Side-chain changes in a nanobody modelled against a Bacillaceae cytosolic protein

The target was a cytosolic protein from Bacillaceae, or possibly one domain of it.

Target sequence: MKTMYDVQQLLKRFGTFIYTGNRLADLDLMESELKEIKNMNMLQANDYTQALLLVRKEKRRLKQMEERNNDISNGD

Starting nanobody, numbered sequentially along the chain: QVQLQESGGGLVQAGGSLRLSCTYSGQTSSIVLTGWFRQAPGKERETVATIFFDDGVTQYADAVKGRFTISRDNAKDTVYLEMNSLKPEDTAVYYCASRERGYGRYAKFNWGQGTQVTVSS

Computed backbone of the complex, before any changes:
């Protein structure tokens, strides 16, 4: 488990297709689905932890980019 | 909607064998996996075995590896759990469940009614 693509392929394999048009909302839903699959003991703890870290890292990256863009717009 | 019906449970002596069947019907083209789950008294429900419908890959709980086999017969719309070398700790209600493709928010399991398996010592 190395990339967000791997996380998406994992979720697709369990039948989860997340597409809301908002990337941060999609990542929140991915996290919720990962927790549900893990709670059903269908995902090993190591795979769950790696996928969760990837999703949370991507959420932080997008939030930082949005804050930078908002700061630039407000500076005008 | 997918509907599931289990059969084949019963009472068996330790070391014995049982075959559980799960027949699925309705809009079954959306099923991505089917599995067997069990719940013993006072315990949480646990996954026993799963089979993915796209490639037939199976997964097993450690406690049942080498003793239980999940299989699928596409012609009969049926998933089986062959249980060999049964132990008293395998005593539980066994549930069949299927997971359908979900768009947007979620994919969910559809659950059967459950069938009792009792293994006497």
């Amino acid at each position: 488990m190395k990339t967000m693509y791997d996380v998406q392929q994992l979720l697709k394999r369990f039948g989860t297709f997340i597409y809301t048009g908002n990337r941060l909302a999609d990542l929140d839903l991915m996290e919720s689905e990962l927790k549900e699959i893990k709670n059903m003991n269908m995902l090993q703890a190591n795979d769950y932890t790696q996928a969760l870290l990837l999703v949370r890292k991507e959420k932080r990256r997008l939030k930082q980019m949005e804050e930078r863009n908002n700061d630039i717009s407000n500076g005008d | 909607q997918v509907q599931l019906q289990e059969s084949g449970g019963g009472l068996v002596q330790a070391g014995g064998s049982l075959r559980l069947s799960c027949t699925y019907s309705g809009q079954t083209s959306s099923i991505v996996l089917t599995g067997w789950f069990r719940q013993a008294p006072g315990k949480e429900r646990e996954t026993v075995a799963t089979i993915f419908f796209d490639d037939g890959v199976t997964q097993y709980a450690d406690a049942v590896k080498g003793r239980f086999t999940i299989s699928r017969d596409n012609a009969k719309d049926t998933v089986y759990l062959e249980m060999n070398s049964l132990k008293p700790e395998d005593t539980a209600v066994y549930y069949c469940a299927s997971r359908e493709r979900g768009y947007g928010r979620y994919a969910k399991f559809n659950w059967g009614q459950g069938t009792q398996v009792t293994v006497s010592s």

All structures and binding outcomes described here were predicted by computation, and none was measured.

The first candidate introduced Val32→Ala + Arg99→Ile into the starting nanobody. Val32, in CDR1, had rested against target Phe14 and Gly15. Arg99, in CDR3, had formed hydrogen bonds with target Thr16 and the Phe14 backbone, and a salt bridge with Glu33. The modelled interface deteriorated severely, and the starting design remained the current lead. No reliable binding pose emerged. Alanine offers less surface for packing and isoleucine cannot make arginine's polar bonds, so either loss could have been responsible.

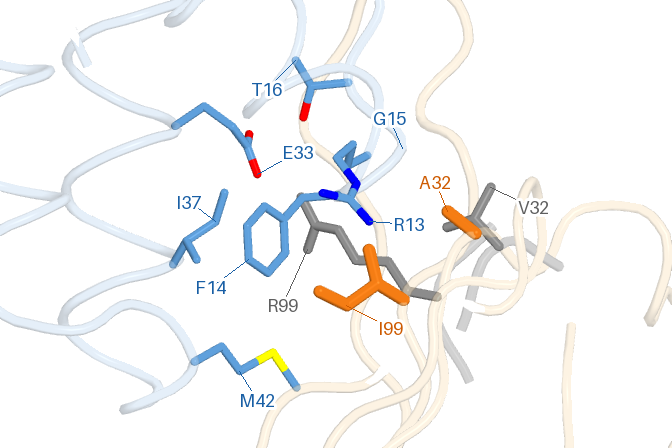
Val32→Ala + Arg99→Ile near target Phe14, Gly15, Thr16 and Glu33, with old side chains in gray, new ones in orange and target residues in blue. These views use one predicted model apiece and draw its polar contacts as dashes; the text counts only contacts that most of the models share.

Phe52→Asp replaced a CDR2 ring that lay against target Arg13 and Phe14. Predicted affinity was far lower, and the change was discarded. The complex could not be modelled with confidence. Although aspartate might in principle pair with Arg13, the nanobody's Asp54 and Asp55 already did so, and another negative charge probably could not compensate for the lost aromatic surface.

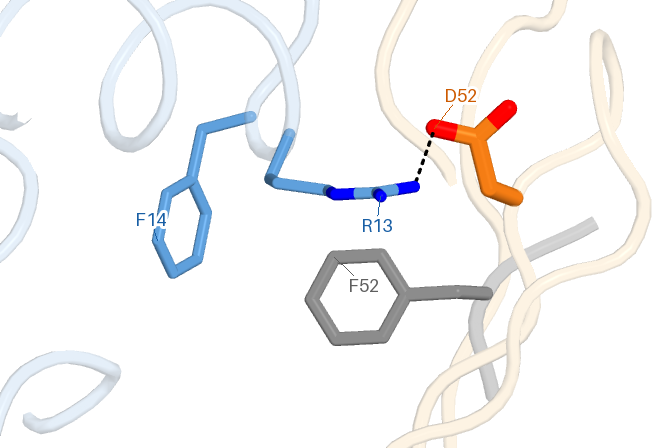
Phe52→Asp beside target Arg13 and Phe14.

Gly102→Ser added a small side chain in CDR3, where the glycine backbone had hydrogen-bonded to the backbone of target Gly15 and Phe17. The predicted effect was neutral, so the current lead stood. Serine kept both bonds, suggesting that this main-chain pairing did not require the flexibility of glycine.

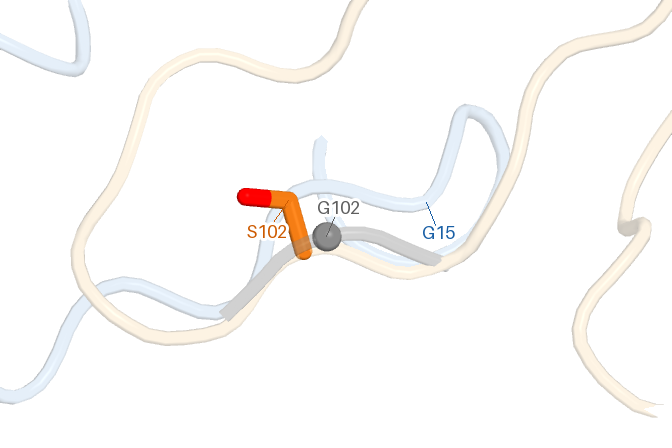
Gly102→Ser beside target Gly15.

The next candidate combined Val32→Gly + Phe52→Trp + Gly102→Leu. Val32 had touched target Phe14 and Gly15, Phe52 had touched Arg13 and Phe14, and Gly102 had paired with the backbone of Gly15 and Phe17. The predicted effect was strongly negative, and all three changes were dropped. No dependable pose was found. A gap left by glycine or crowding by either larger residue was plausible, but these could not be distinguished.

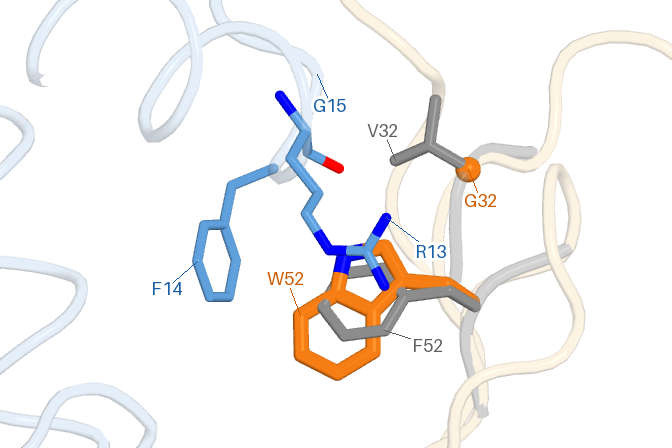
Val32→Gly and Phe52→Trp near target Arg13, Phe14 and Gly15, with the variant superimposed on the earlier design's pose.

Phe109→Trp enlarged a CDR3 ring that contacted target Met40 and Met42. The modelled interface improved, and this candidate became the current lead. Tryptophan retained both methionine contacts. Elsewhere, nanobody Arg99 gained a salt bridge with target Glu36, and Tyr106 settled against Leu29 and Ser32, while Leu33 lost touch with Met42. Flexible methionine side chains adapt well to aromatic faces, and the broader indole may have covered them better while slightly reseating CDR3.

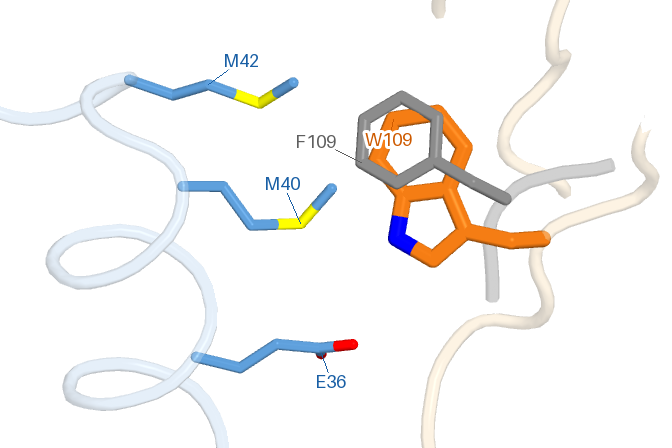
Phe109→Trp among target Glu36, Met40 and Met42.

Thr50→Val + Ala107→Tyr was then tested. Thr50, in CDR2, had leaned on target Met42. Ala107, in CDR3, had sat against target Gly15 and hydrogen-bonded through its backbone to Glu33. Predicted affinity was lower, and neither change was kept. Valine still touched Met42, and the new tyrosine contacted and hydrogen-bonded to Glu33 and Glu36. Nanobody Arg99 regained a bond to Thr16 but lost its Glu36 salt bridge, and Tyr106 left Leu29 and Ser32. The bulky ring may have displaced more useful contacts than it supplied, although the valine's share was unknown.

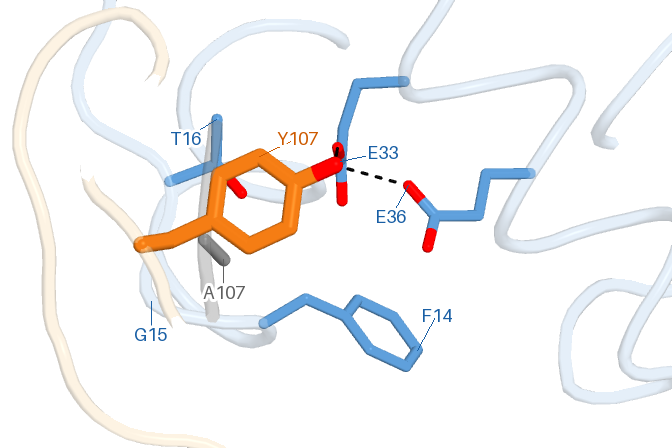
Ala107→Tyr near target Gly15, Thr16, Glu33 and Glu36.

Leu33→Phe + Asp55→Gly altered a CDR1 residue in contact with target Phe14 and a CDR2 residue salt-bridged to target Arg13. The modelled interface deteriorated sharply, leaving the current lead in place. The nanobody had no trustworthy placement on the target. Glycine removed a charge partner of Arg13, and a rigid ring may have fitted poorly in leucine's space, but neither was tested alone.

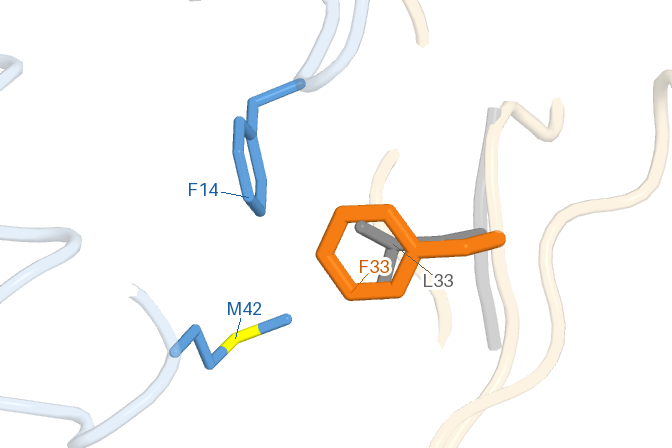
Leu33→Phe near target Phe14 and Met42.

Another candidate carried Val57→Ser + Gly102→Asn + Tyr106→Pro. Val57, in CDR2, had only grazed target Arg13. In CDR3, Gly102 had bonded to the backbone of target Gly15, and Tyr106 had lain across Leu29, Ser32 and Glu33. Predicted affinity was higher, and all three changes entered the current lead. Ser57 formed a hydrogen bond with Arg13, Asn102 preserved the backbone pairing, and Pro106 touched Leu29 and Glu33. A hydroxyl suits a charged neighbour better than valine does, and proline may have stiffened the loop, but the gain could be assigned only to the set.

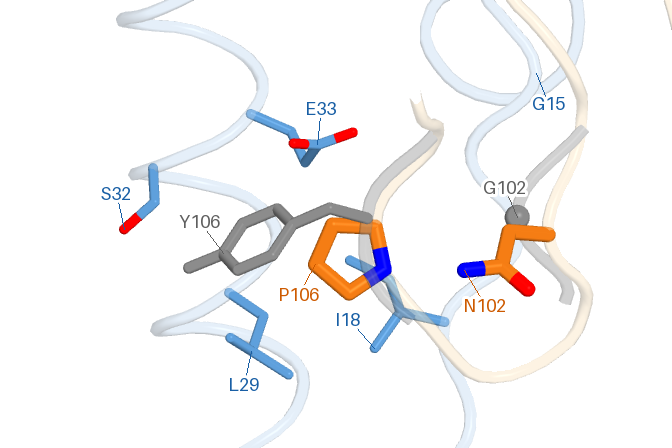
Gly102→Asn and Tyr106→Pro near target Gly15, Leu29, Ser32 and Glu33.

Leu33→Ser + Tyr103→Asp put polar groups in place of two side chains that met target rings, Leu33 at Phe14 and the CDR3 residue Tyr103 at Phe17. The predicted effect was negative and large, and the pair was set aside. Ser33 merely brushed Met42, and Asp103 scarcely reached Phe17. Nanobody Phe37 and Thr50 also lost contact with Met42. Short polar side chains probably left both target phenylalanines poorly covered.

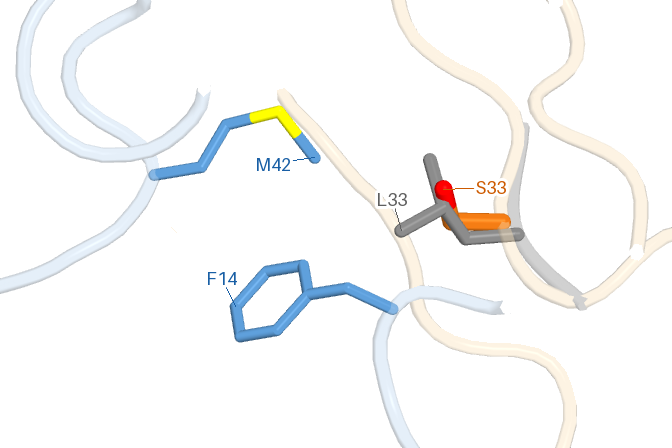
Leu33→Ser near target Phe14 and Met42.

In Asp55→Thr + Arg99→Glu, both positions had carried salt bridges, Asp55 to target Arg13 and Arg99 to target Glu33 and Glu36. Arg99 had also touched Phe14 and bonded to its backbone. Predicted affinity was much lower, so the current lead was retained. Modelling gave no convincing pose. Threonine removed one charge pair, while glutamate would face two acids of like charge, a likely source of repulsion.

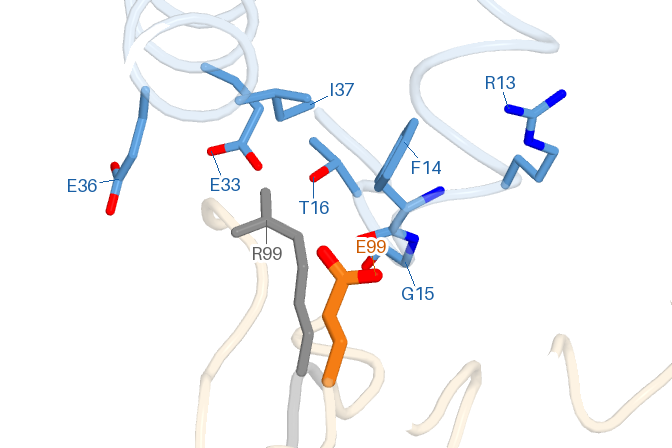
Arg99→Glu near target Phe14, Glu33 and Glu36.

Thr34→Met + Glu100→His involved a CDR1 residue with no consistent target contact and a CDR3 residue that just reached target Gly15. The predicted effect was positive, and the candidate took over as the current lead. Met34 likewise made no lasting contact and His100 remained marginal, but nanobody Asn102 gained a backbone hydrogen bond with target Phe17. The new side chains' contacts did not explain the result, which may have reflected an indirect influence on loop shape.

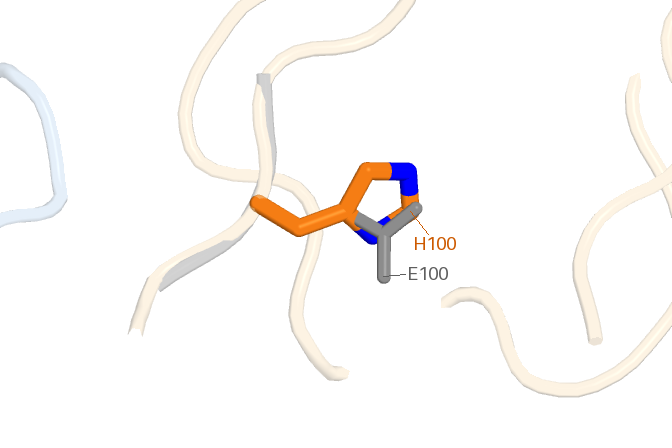
Glu100→His, with no target residue close enough to be drawn.

Phe52→Leu + Pro106→Tyr exchanged the ring against target Arg13 and Phe14 for a branched chain and restored the original tyrosine where proline touched target Leu29. The modelled interface deteriorated greatly, and both changes were rejected. Leu52 kept the same partners, and Tyr106 contacted Leu29 and Glu33. Nanobody Thr47 gained contacts with Met40 and Asn41, as did Arg99 with Met42, but hydrogen bonds from Ser57 to Arg13, Asn102 to Phe17 and Ala107 to Glu33 disappeared. This suggested a shifted pose. Since earlier leads had tolerated Tyr106, leucine was the likelier cause, though it was not isolated.

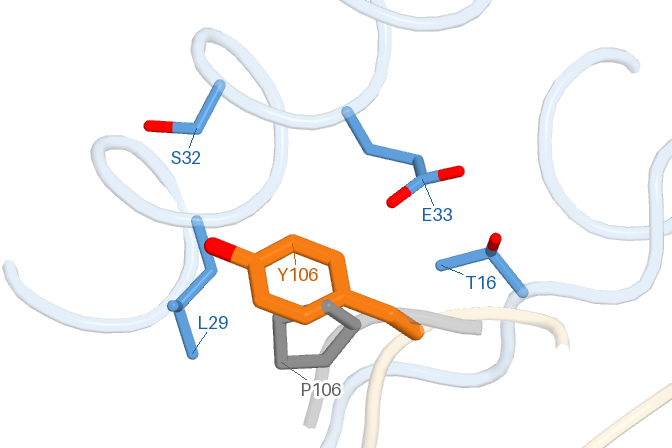
Pro106→Tyr near target Leu29, Ser32 and Glu33.

Gly104→Ala added a methyl group to a CDR3 residue whose backbone paired with that of target Phe17. Predicted affinity was essentially unchanged, and alanine was not adopted. The backbone bond persisted and no contact was added. There appeared to be room for a side chain, but a methyl group reached nothing useful.

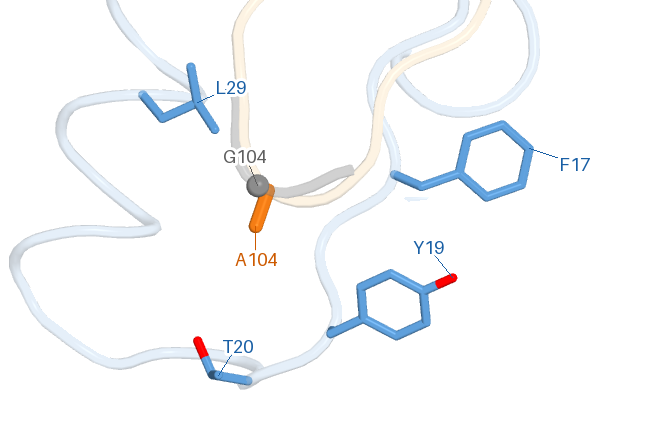
Gly104→Ala near target Phe17, Tyr19 and Leu29.

Gly104→Met placed a longer side chain at the same position, where glycine had offered only its backbone bond to target Phe17. The modelled interface improved, making this candidate the current lead. Methionine kept that bond and also lay against target Ile18 and Tyr19. The comparison with alanine suggested that the benefit came from reach, with a flexible nonpolar chain extending to surface that a methyl group could not cover.

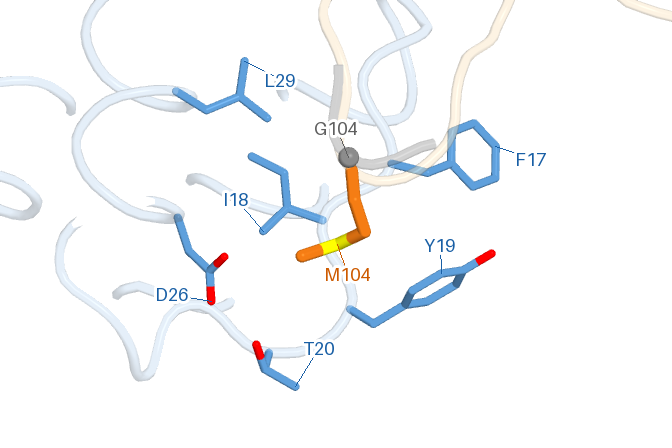
Gly104→Met among target Phe17, Ile18, Tyr19 and Leu29.

Arg99→Tyr replaced the side chain that bridged target Glu33 and Glu36 and hydrogen-bonded to the Phe14 backbone. Predicted affinity was drastically lower, and arginine was retained. No credible pose was obtained. This single change isolated the importance of position 99 and agreed with the isoleucine and glutamate candidates. The site probably required a long, positively charged group able to donate several hydrogen bonds.

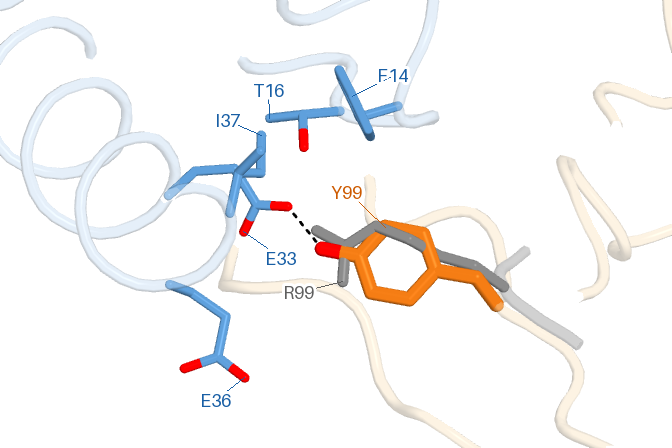
Arg99→Tyr near target Phe14, Glu33 and Glu36.

Asn102→Ala + Tyr103→Phe trimmed polar groups from adjacent CDR3 residues. Asn102 had paired with the backbone of target Gly15 and Phe17, and Tyr103 had touched target Phe17 and Tyr19. The modelled interface was about as good as before, and the current lead stayed. All of these contacts survived, implying that the main chain at 102 and the ring at 103 mattered more than the amide or hydroxyl.

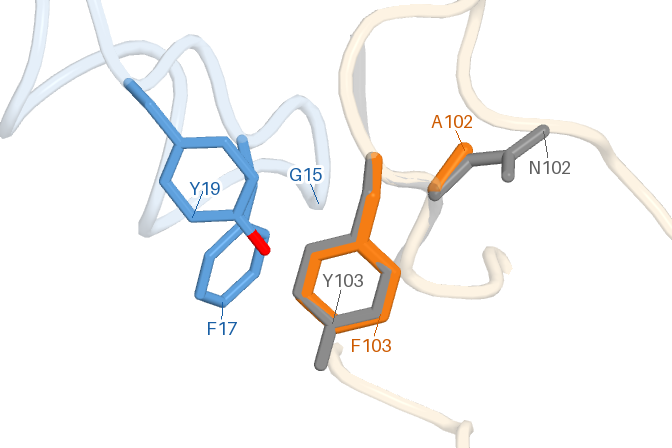
Asn102→Ala + Tyr103→Phe near target Gly15, Phe17 and Tyr19.

Asp54→Ser + Tyr103→Lys changed a CDR2 residue salt-bridged to target Arg13 and the ring lying on target Phe17 and Tyr19. A large negative effect was predicted, and the candidate was not carried forward. Ser54 hardly touched Arg13, and Lys103 made only glancing contact with Phe17. Nanobody Asn102 lost its backbone bond to Phe17, and Met104 lost Ile18. Alongside the aspartate and phenylalanine results, this suggested that a ring at 103 helped seat the loop, although the missing salt bridge may also have contributed.

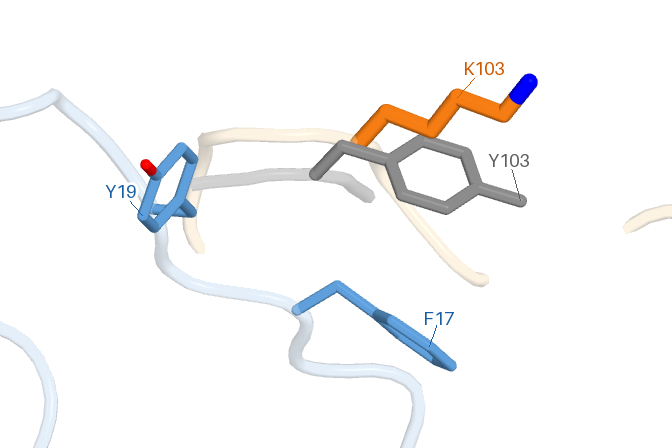
Tyr103→Lys beside target Phe17 and Tyr19.

Phe52→Leu + Arg105→Tyr altered the ring against target Arg13 and Phe14 together with a CDR3 residue that lightly touched target Thr16 and Leu29. Predicted affinity was far lower, and neither change was adopted. Leu52 kept its partners, Tyr105 made a backbone bond with Phe17, and nanobody Leu33 and Arg99 reached Met42. However, Phe37 left Met42, Gln59 lost its bond to that residue's backbone, and Ser57 lost its bond to Arg13. Both Leu52 candidates had thus lost the Ser57 bond, hinting that phenylalanine helped position CDR2, though each carried a second change.

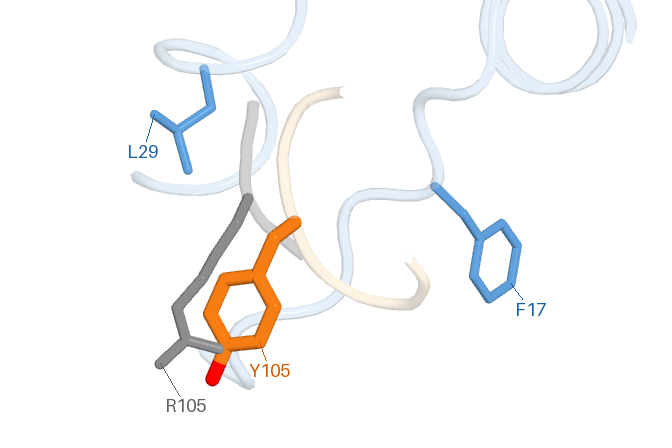
Arg105→Tyr near target Phe17 and Leu29.

The best design overall carried Thr34→Met + Val57→Ser + Glu100→His + Gly102→Asn + Gly104→Met + Tyr106→Pro + Phe109→Trp. Its interface was modelled with confidence, and its predicted affinity was far higher than that of the starting nanobody.

Final sequence: QVQLQESGGGLVQAGGSLRLSCTYSGQTSSIVLMGWFRQAPGKERETVATIFFDDGSTQYADAVKGRFTISRDNAKDTVYLEMNSLKPEDTAVYYCASRHRNYMRPAKWNWGQGTQVTVSS

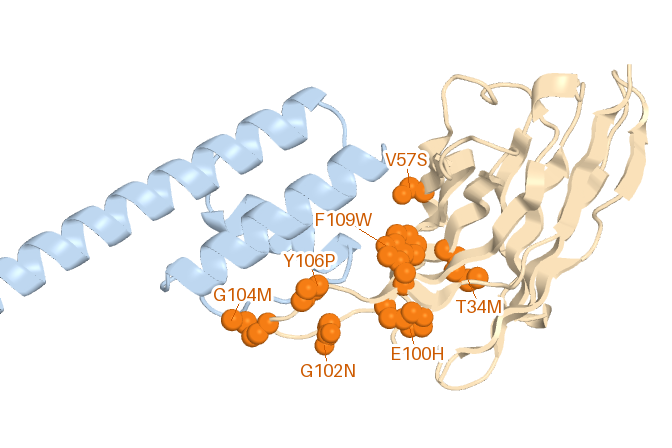
The whole final complex, with the target in pale blue, the nanobody in pale orange and side chains that differ from the start as orange spheres.

Taken together, the predictions favored arginine at nanobody position 99, facing target Glu33 and Glu36, and phenylalanine at 52, against target Arg13 and Phe14. Around Arg13, they favored the acidic Asp54 and Asp55 with the hydroxyl of Ser57, and against Phe14 the aliphatic Val32 and Leu33, although these five were changed only in combinations. Along the target loop from Gly15 to Tyr19, the preferred arrangement was backbone pairing through nanobody residues 102 and 104, an aromatic ring at 103 and a long nonpolar side chain at 104. Target Met40 and Met42 were best served by tryptophan at 109, alongside framework Phe37. Position 102 accepted glycine, serine, asparagine or alanine. The predictions disfavored removing the charge partners of Arg13, Glu33 and Glu36, replacing the rings at 52 or 103 with charged side chains and, less certainly, putting leucine at 52 or a bulky residue at 107.